# Editing a minibinder against a streptococcal DUF1934 protein

The target was a DUF1934 domain-containing protein from Streptococcus.

Target sequence: MQIHLRNEIDLDGQREVIDQTHPVDVTEKNGFSYFIFVNEEKERVVIKCNDQELIMTRFSSPKSVLRFHREVQALVTIPTPMGIQHFMTKTSKFIFDKTNHSIKLDYVLKQPDSESQNIFAKYQLELTWF

Starting minibinder sequence: MLTEEERRRRREEVRERFKRRLEPLMKAFEKALEKLARSASGDDPELREEAAALAREFAIVYAAFYMYFFLSGKSPQ

Modelled complex:
């Protein structure tokens, strides 16, 4: 099987798109679907997904984790050169379509203090496997 | 349809755009910290606020870069 990843960002009105296709292992366990592939940097990536949430794990050193949830904001911790920063993902579209083999997420990053978005970026992530 | 080489080139172009946004912010932040260190009182509320604003903007742009490239496997360099 192959997985096609389309990641789109709109940052300050500048739209950028990345497309990738990887060999993928797809399994199901305990109500979750697992998508396992190797990225361009030769790191294993596991995407764990059901109808409510999606968790991405990149097996870098150290391991990196991103979380998305259909109904609630999810915590993300990002190491930066200026220290560890905490954000929340806020997901406005979460579609997991097992029949048509697609996942679609629309989301933004927000600061936990929530007065404003801490980034002006909007993201669209589409995953298809075939 | 883009070839894999064309897709890779586009990913590198986007990475360079993010780096070009991040570098001036880091340099401006470092300069603000230098001014704070040279302040006669060591306490300048305007400079502290400037440094904090630059750090926040850097974190926002860096996080955008981090999220966007997470699945592609490129890391910030």
């Amino acid at each position: 099987m192959q997985i096609h990843l389309r990641n789109e960002i709109d940052l300050d009105g500048q739209r950028e798109v990345i497309d990738q296709t990887h060999p993928v292992d797809v399994t199901e366990k305990n109500g979750f679907s697992y998508f396992i592939f190797v990225n361009e940097e030769k790191e294993r990536v596991v995407i764990k997904c059901n109808d409510q949430e999606l968790i991405m794990t990149r097996f870098s050193s150290p391991k990196s984790v991103l979380r998305f949830h259909r109904e609630v904001q999810a915590l993300v911790t990002i190491p930066t050169p200026m220290g560890i920063q905490h954000f929340m993902t806020k997901t406005s579209k979460f579609i997991f379509d097992k029949t048509n083999h697609s996942i679609k997420l629309d989301y933004v990053l927000k600061q936990p203090d929530s007065e404003s978005q801490n980034i002006f970026a909007k993201y669209q992530l589409e995953l298809t496997w075939f | 349809m883009l070839t894999e080489e064309e897709r890779r080139r586009r990913r590198e172009e986007v990475r360079e755009r993010f780096k070009r946004r991040l570098e001036p912010l880091m340099k401006a932040f470092e300069k603000a910290l230098e001014k704070l260190a040279r302040s006669a009182s060591g306490d300048d509320p305007e400079l502290r606020e400037e440094a904090a604003a630059l750090a926040r903007e850097f974190a926002i742009v860096y996080a955008a870069f981090y999220m966007y490239f997470f699945l592609s496997g490129k890391s910030p360099q």

All structures and binding outcomes described here were predicted by computation, and none was measured.

## Design 1: Arg17Gln and Ser75Arg

For this binder, Arg17Gln with Ser75Arg was predicted to be about binding-neutral. In the binder's first helix, position 17 traded a salt bridge with target Glu16 for a hydrogen bond to target Gln14. Loop residue Ser75 had made no lasting contact, and its replacement put a positive charge near target Arg58. Neither seemingly unfavorable change in charge showed a net cost, and the starting design remained the running best.

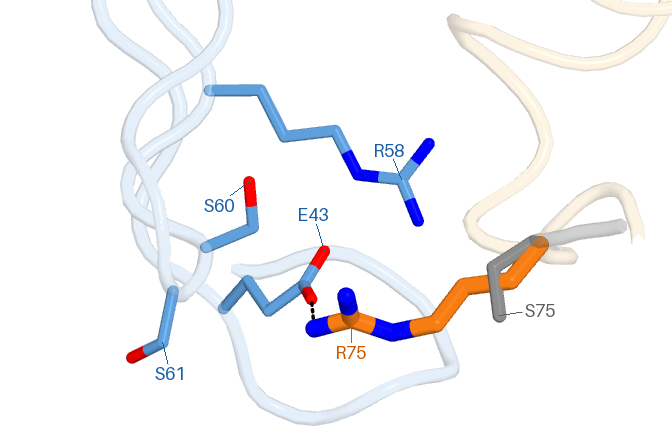
Ser75Arg, with the old side chain in gray, the new one in orange, and target Glu43, Arg58, Ser60 and Ser61 in blue. These views use one predicted model apiece and draw its polar contacts as dashes; the discussion ignores those that don't recur across predictions.

## Design 2: Tyr62Gln and Gly73Pro

When introduced into the running best, Tyr62Gln and Gly73Pro impaired predicted binding. Tyr62, in the binder's second helix, had rested against target Ile78, Thr80 and Pro81, while loop residue Gly73 had only grazed the target. The edited binder could not be placed reliably, so its contacts offered no explanation. Losing the aromatic ring or stiffening the loop could each have been responsible, and both edits were dropped.

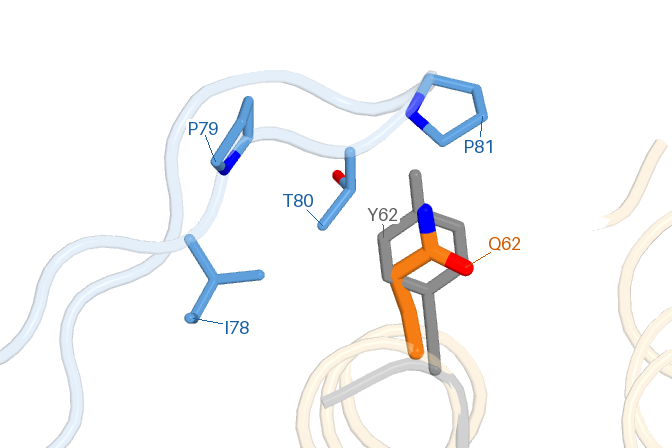
Tyr62Gln beside target Ile78, Pro79, Thr80 and Pro81.

## Design 3: Tyr62Gly and Leu71Ala

According to the prediction, Tyr62Gly and Leu71Ala made the binder worse at holding the target. Glycine kept none of the tyrosine's steady contacts. At the end of the second helix, Leu71 had nestled against target Leu5 and Met56, which alanine scarcely reached. Both edits removed nonpolar surface, and glycine also tends to destabilize helices, so either could have caused the decline. Neither was kept.

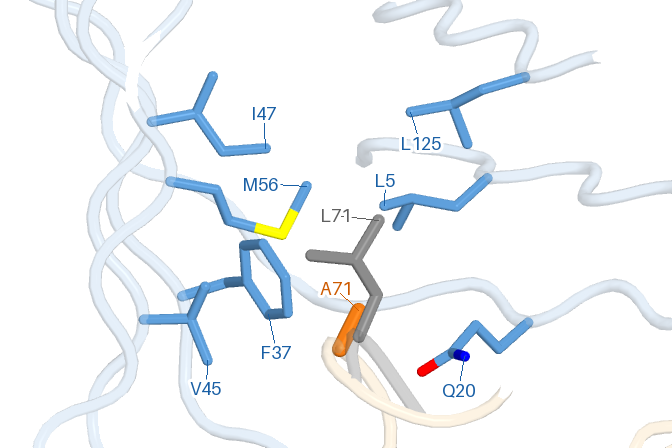
Leu71Ala among target Leu5, Gln20, Phe37, Val45, Ile47, Met56 and Leu125.

## Design 4: Ala64Val and Gly73Asn

For Ala64Val with Gly73Asn, the computed binding verdict was neutral. In the second helix, Val64 preserved the backbone hydrogen bond to target Tyr123 and added packing against target Phe120 and Ala121. Binder Asn73 gained a backbone hydrogen bond to target Arg58 as binder Phe70 lost its own, and the salt bridge from binder Lys74 to target Glu41 disappeared. Gains and losses may have cancelled, and the running best was unchanged.

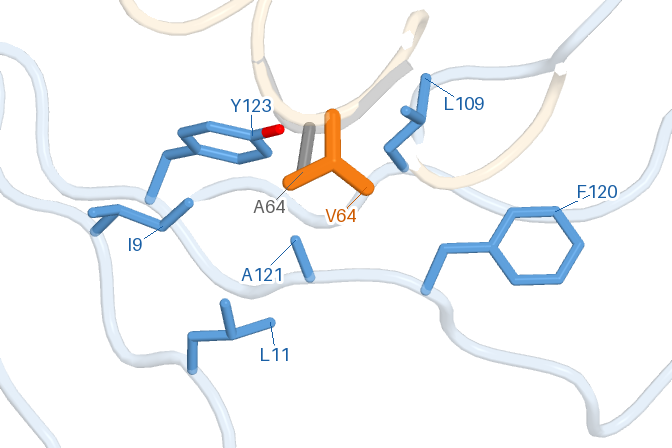
Ala64Val with target Ile9, Leu11, Leu109, Phe120, Ala121 and Tyr123.

## Design 5: Ala59Leu and Tyr62Thr

In this binder, Ala59Leu with Tyr62Thr was predicted to hinder binding. Leu59, in the second helix, lay against target Gln85 just as alanine had. Thr62 still touched target Thr80 but no longer Ile78 or Pro81, and binder Met26 and Phe29 lost their hold on target Met82. The pair was discarded. Every design that removed Tyr62 had fared worse, suggesting that its broad ring mattered, although it was never replaced alone.

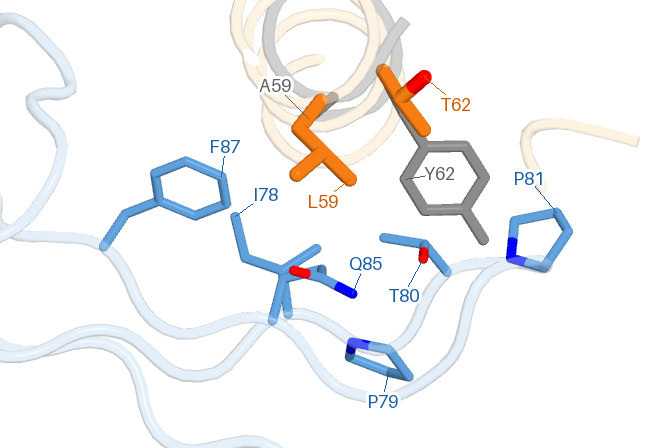
Tyr62Thr and Ala59Leu near target Ile78, Pro79, Thr80, Pro81, Gln85 and Phe87.

## Design 6: Arg7Glu and Ala59Asn

Introducing Arg7Glu and Ala59Asn improved predicted binding to the target. Asn59 kept alanine's contact with target Gln85, reached target Met82 and hydrogen-bonded to target Thr80, so a small amide appeared to suit the edge of this loop. In the first helix, Glu7 only brushed target Asp19, on which arginine had leaned, while binder Arg8 gained a salt bridge with target Glu40. The contributions could not be separated, and both edits entered the new running best.

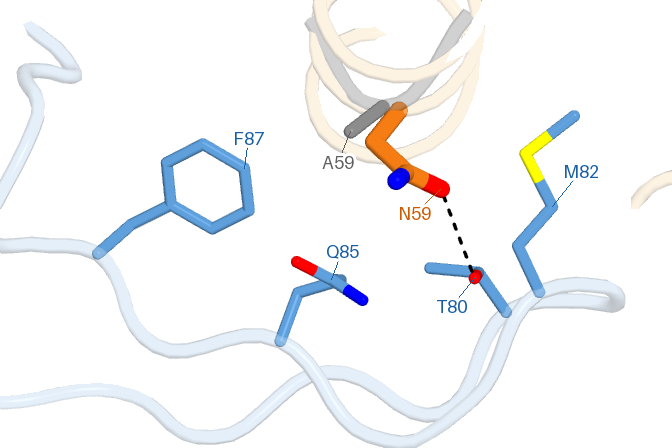
Ala59Asn next to target Thr80, Met82, Gln85 and Phe87.

## Design 7: Phe70Gly and Leu71Phe

According to the prediction, Phe70Gly and Leu71Phe left the binder no better or worse at holding the target. Binder Phe70 had covered target Met56, Arg58, Ser64, Val65 and Leu66, and glycine gave up nearly all of that. Next door, Phe71 retained leucine's contacts and extended to target Ile47 and Phe68. The new ring may have compensated for the missing one, but the pair was not carried forward.

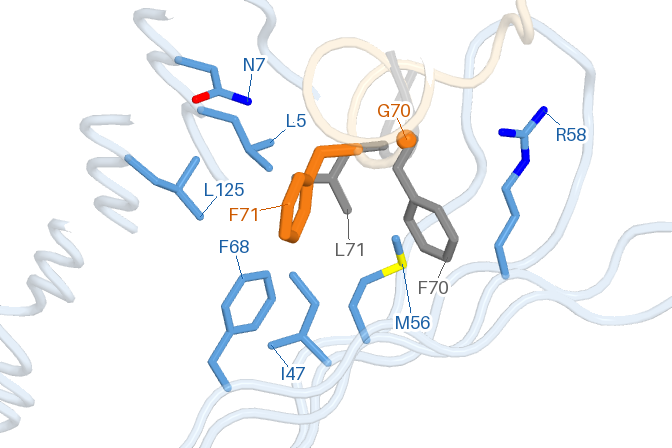
Leu71Phe and Phe70Gly with target Leu5, Ile47, Met56, Arg58, Phe68 and Leu125.

## Design 8: Phe58Tyr and Ala64His

The predicted binding verdict on Phe58Tyr with Ala64His was favorable. In the second helix, Tyr58 met target Pro81 and Met82 as phenylalanine had. Ala64 had touched target Leu11 and made a backbone hydrogen bond to target Tyr123. His64 also hydrogen-bonded to that tyrosine and spread across target Leu11, Leu109, Phe120, Ala121 and Tyr123.

A flat, polar ring plausibly filled space that alanine had left open, though neither edit was tested alone. This design became the running best.

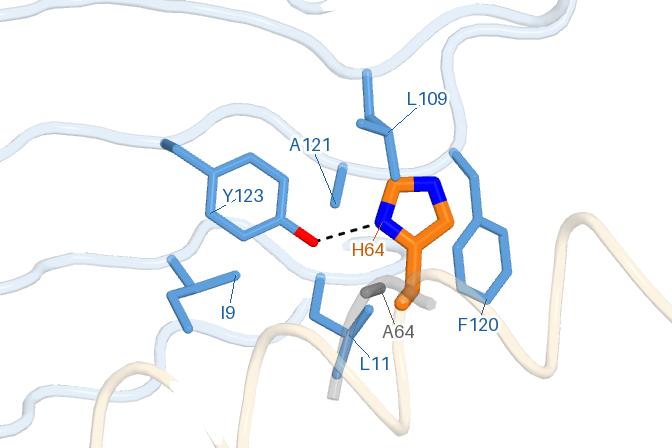
Ala64His among target Ile9, Leu11, Leu109, Phe120, Ala121 and Tyr123.

## Design 9: Tyr58Met and Ile60Asn

For this binder, Tyr58Met with Ile60Asn was predicted to hinder binding severely. Met58 lost the ring's contact with target Pro81 and hardly reached target Met82. On the same helix, Ile60 had pressed against target Gln111, whereas Asn60 merely skimmed it and target Phe87, Asn118 and Phe120. Loosening both patches at once probably accounted for the large drop, and the edits were rejected.

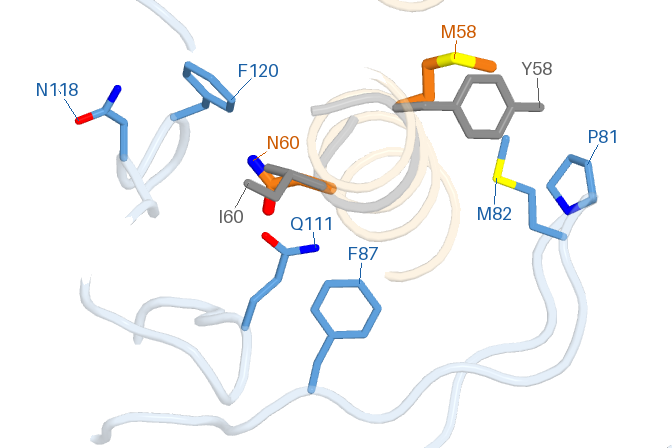
Ile60Asn and Tyr58Met near target Pro81, Met82, Phe87, Gln111, Asn118 and Phe120.

## Design 10: Arg56Asn and Met67Phe

When introduced into the second helix, Arg56Asn and Met67Phe impaired modelled binding. Asn56 turned a glancing contact with target Gln111 into a hydrogen bond. Phe67 kept methionine's contacts with target Leu66, Tyr107 and Tyr123 and added target Phe68. These gains did not explain the result, although a rigid ring might have fitted the hydrophobic site less comfortably than flexible methionine. The running best stood.

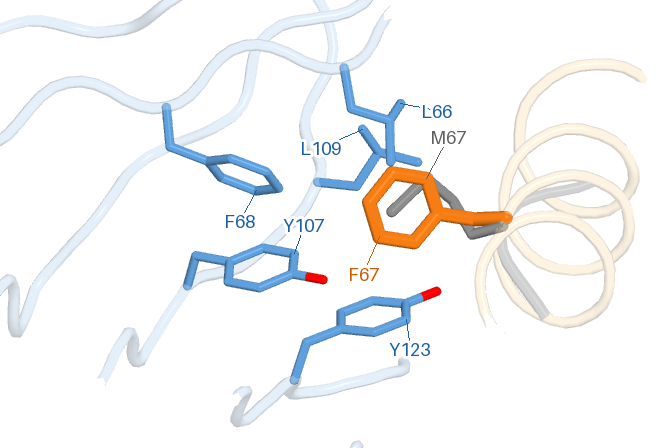
Met67Phe among target Leu66, Phe68, Tyr107, Leu109 and Tyr123.

## Design 11: Val14Ala and Tyr66Lys

According to the prediction, Val14Ala and Tyr66Lys made the binder much worse at holding the target. In the first helix, Ala14 largely withdrew from target Glu16, against which valine had sat. In the second, Tyr66 had hydrogen-bonded to target Ser64 and covered target Ile78 and Pro79, but lysine retained only the isoleucine contact. Lost packing and a charge beside a nonpolar surface were both plausible causes. Neither edit was kept.

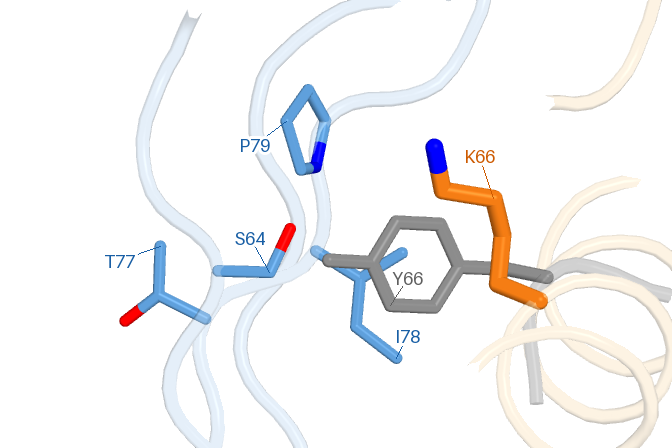
Tyr66Lys beside target Ser64, Thr77, Ile78 and Pro79.

## Design 12: Asn59Ser and Met67Phe

For Asn59Ser with Met67Phe, the computed binding verdict was strongly unfavorable. Ser59 still met target Gln85 but lost the hydrogen bond to target Thr80 and the packing against target Met82. Phe67 reached beyond methionine's partners to target Phe68, Val76, Ile78, Thr89 and Leu109. The drop was larger than in design 10, which shared Met67Phe, suggesting that asparagine's reach at position 59 mattered. The pair was discarded.

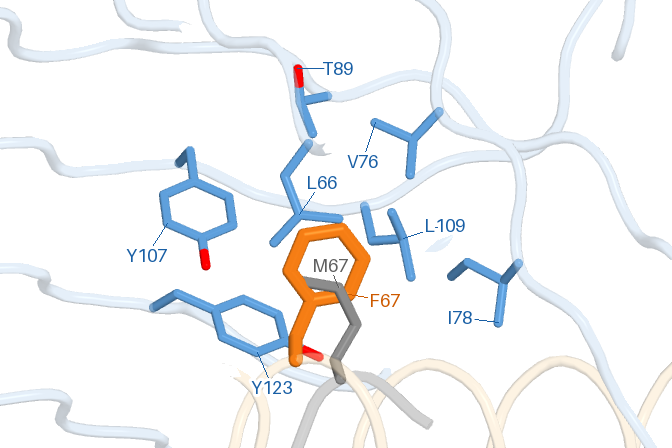
Met67Phe with target Leu66, Val76, Ile78, Thr89, Tyr107, Leu109 and Tyr123.

## Design 13: Arg10Gln and Tyr68Leu

In this binder, Arg10Gln with Tyr68Leu was predicted to help binding. In the first helix, position 10 gave up a salt bridge with target Glu16. Glutamine instead lay against target Ile18 and hydrogen-bonded to the backbone of target Val17 and Asp19, as well as to the latter's side chain. In the second helix, Leu68 kept tyrosine's contact with target Ile18 and exchanged target Glu16 for Asn7, Glu8 and Ile9.

An amide can pair with a strand's exposed backbone, and leucine may have let the helix settle more snugly. The whole binder also shifted, bringing its Leu2 and Glu7 against target Asp19, so neither edit could take sole credit. Both joined the running best.

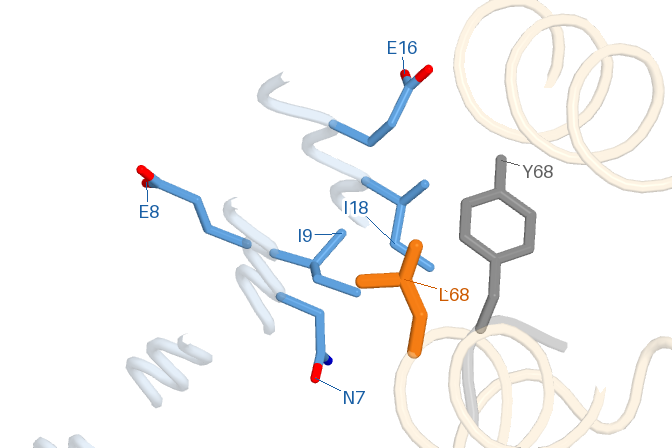
Tyr68Leu against target Asn7, Glu8, Ile9, Glu16 and Ile18.

## Design 14: Phe29Leu and Ala63Ser

Introducing Phe29Leu and Ala63Ser had essentially no effect on predicted binding. Leu29, in the first helix, took over phenylalanine's contact with target Met82, and Ser63, in the second, sat against target Phe87 as alanine had. One side chain stayed hydrophobic and the other stayed small, which probably explained the tolerance. The running best did not change.

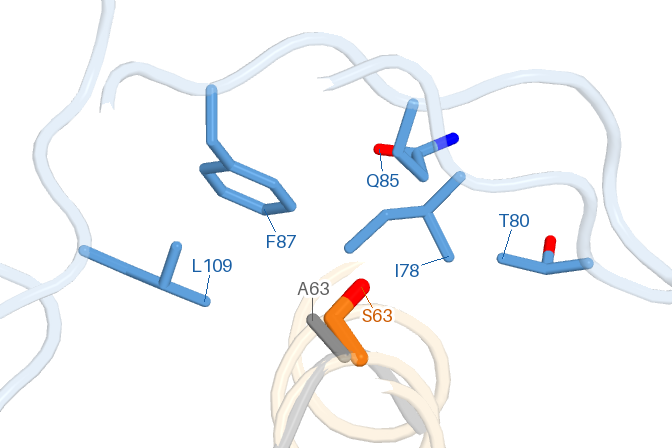
Ala63Ser near target Ile78, Thr80, Gln85, Phe87 and Leu109.

## Design 15: Tyr66Val and Phe70Tyr

According to the prediction, Tyr66Val and Phe70Tyr left the binder about equally able to hold the target. Val66 stayed on target Ile78 but lost target Pro79. Tyr70 preserved most of phenylalanine's packing and exchanged a backbone hydrogen bond to target Arg58 for hydrogen bonds to target Ser64 and Val65. Position 66 may have tolerated a nonpolar side chain better than the earlier lysine, though the accompanying edits differed. The pair was not adopted.

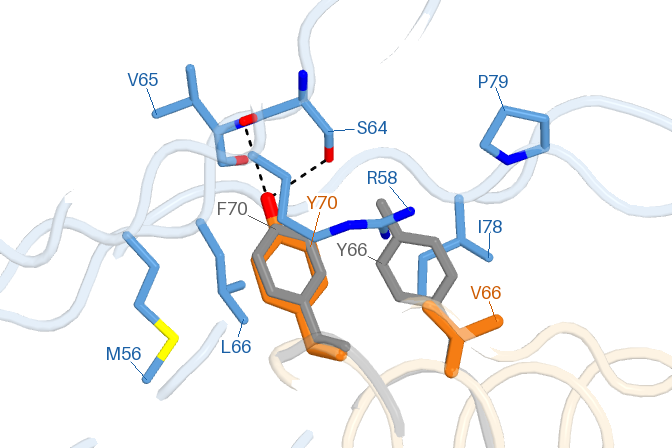
Phe70Tyr and Tyr66Val with target Met56, Arg58, Ser64, Val65, Leu66, Ile78 and Pro79.

## Design 16: Glu7Gln and Met67Trp

The modelled binding verdict on Glu7Gln with Met67Trp was unfavorable. Gln7 reproduced glutamate's contacts with target Asp19, Gln20 and Thr21. Trp67 added target Val76, Ile78 and Thr89 to methionine's partners, while binder Tyr62 lost target Ile78 and binder Leu2 lost target Asp19. As with phenylalanine, a ring at position 67 touched more of the target in a design that fared worse, hinting at crowding. Both edits were dropped.

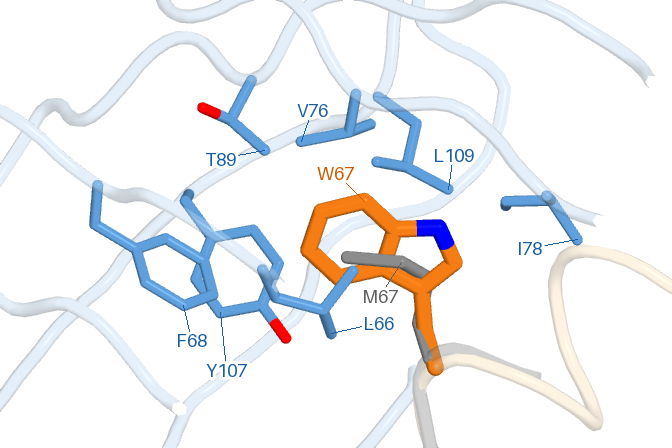
Met67Trp among target Leu66, Phe68, Val76, Ile78, Thr89, Tyr107 and Leu109.

## Design 17: Ala55Arg and Leu71Gln

For this binder, Ala55Arg with Leu71Gln was predicted to be roughly binding-neutral. In the second helix, Ala55 had scarcely reached target Met82, whereas arginine lay against it and hydrogen-bonded to its backbone. Gln71 kept leucine's contacts with target Leu5 and Met56, lost target Phe37 and Ile47, and hydrogen-bonded to target Asn7. New polar contacts may have offset the lost packing, and the running best was retained.

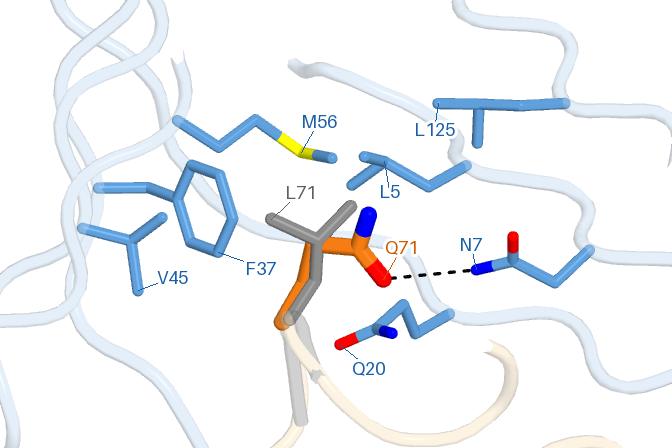
Leu71Gln with target Leu5, Asn7, Gln20, Phe37, Val45, Met56 and Leu125.

## The final binder

Design 13 was the best overall, with far better predicted binding than the start and a confidently modelled interface. It carried Arg7Glu, Arg10Gln, Phe58Tyr, Ala59Asn, Ala64His and Tyr68Leu.

Final sequence: MLTEEEERRQREEVRERFKRRLEPLMKAFEKALEKLARSASGDDPELREEAAALAREYNIVYAHFYMLFFLSGKSPQ

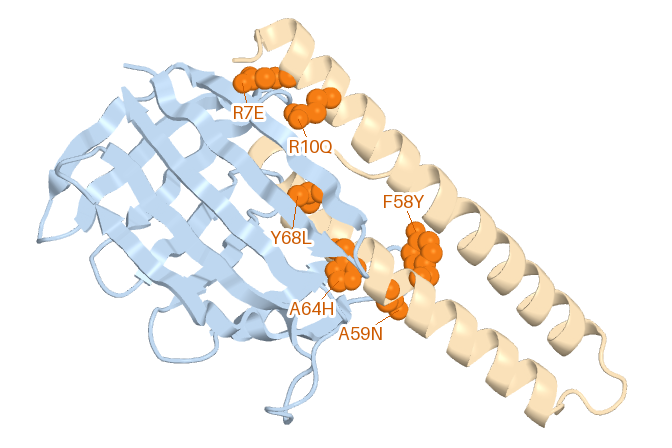
The whole final complex, with the target in pale blue, the binder in pale orange and the side chains that differ from the start as orange spheres.

## What this target wants from a binder

Because edits came in pairs, the preferences at single positions remained inferences. The binder's second helix carried most of the interface. The predictions favored aromatic rings at binder positions 58 and 62 and asparagine at 59, all engaging the target loop from Thr80 to Met82. Along the same helix they favored isoleucine at 60, histidine at 64 beside target Tyr123, flexible methionine at 67 and leucine at 68. On the first helix, they favored glutamine at 10, bonding to the target strand at Val17 and Asp19, with Glu7 and Val14 nearby on the binder.

Binder positions 29, 63, 70 and 71 accepted some substitutions without net gain, as did 66 when it remained uncharged. The predictions disfavored designs that removed the ring at 58 or 62, put a ring at 67, shortened Asn59 to serine, made 60 polar, or combined lysine at 66 with alanine at 14. They favored side chains matched to the available space and hydrogen-bonding partners over those that simply touched more of the target.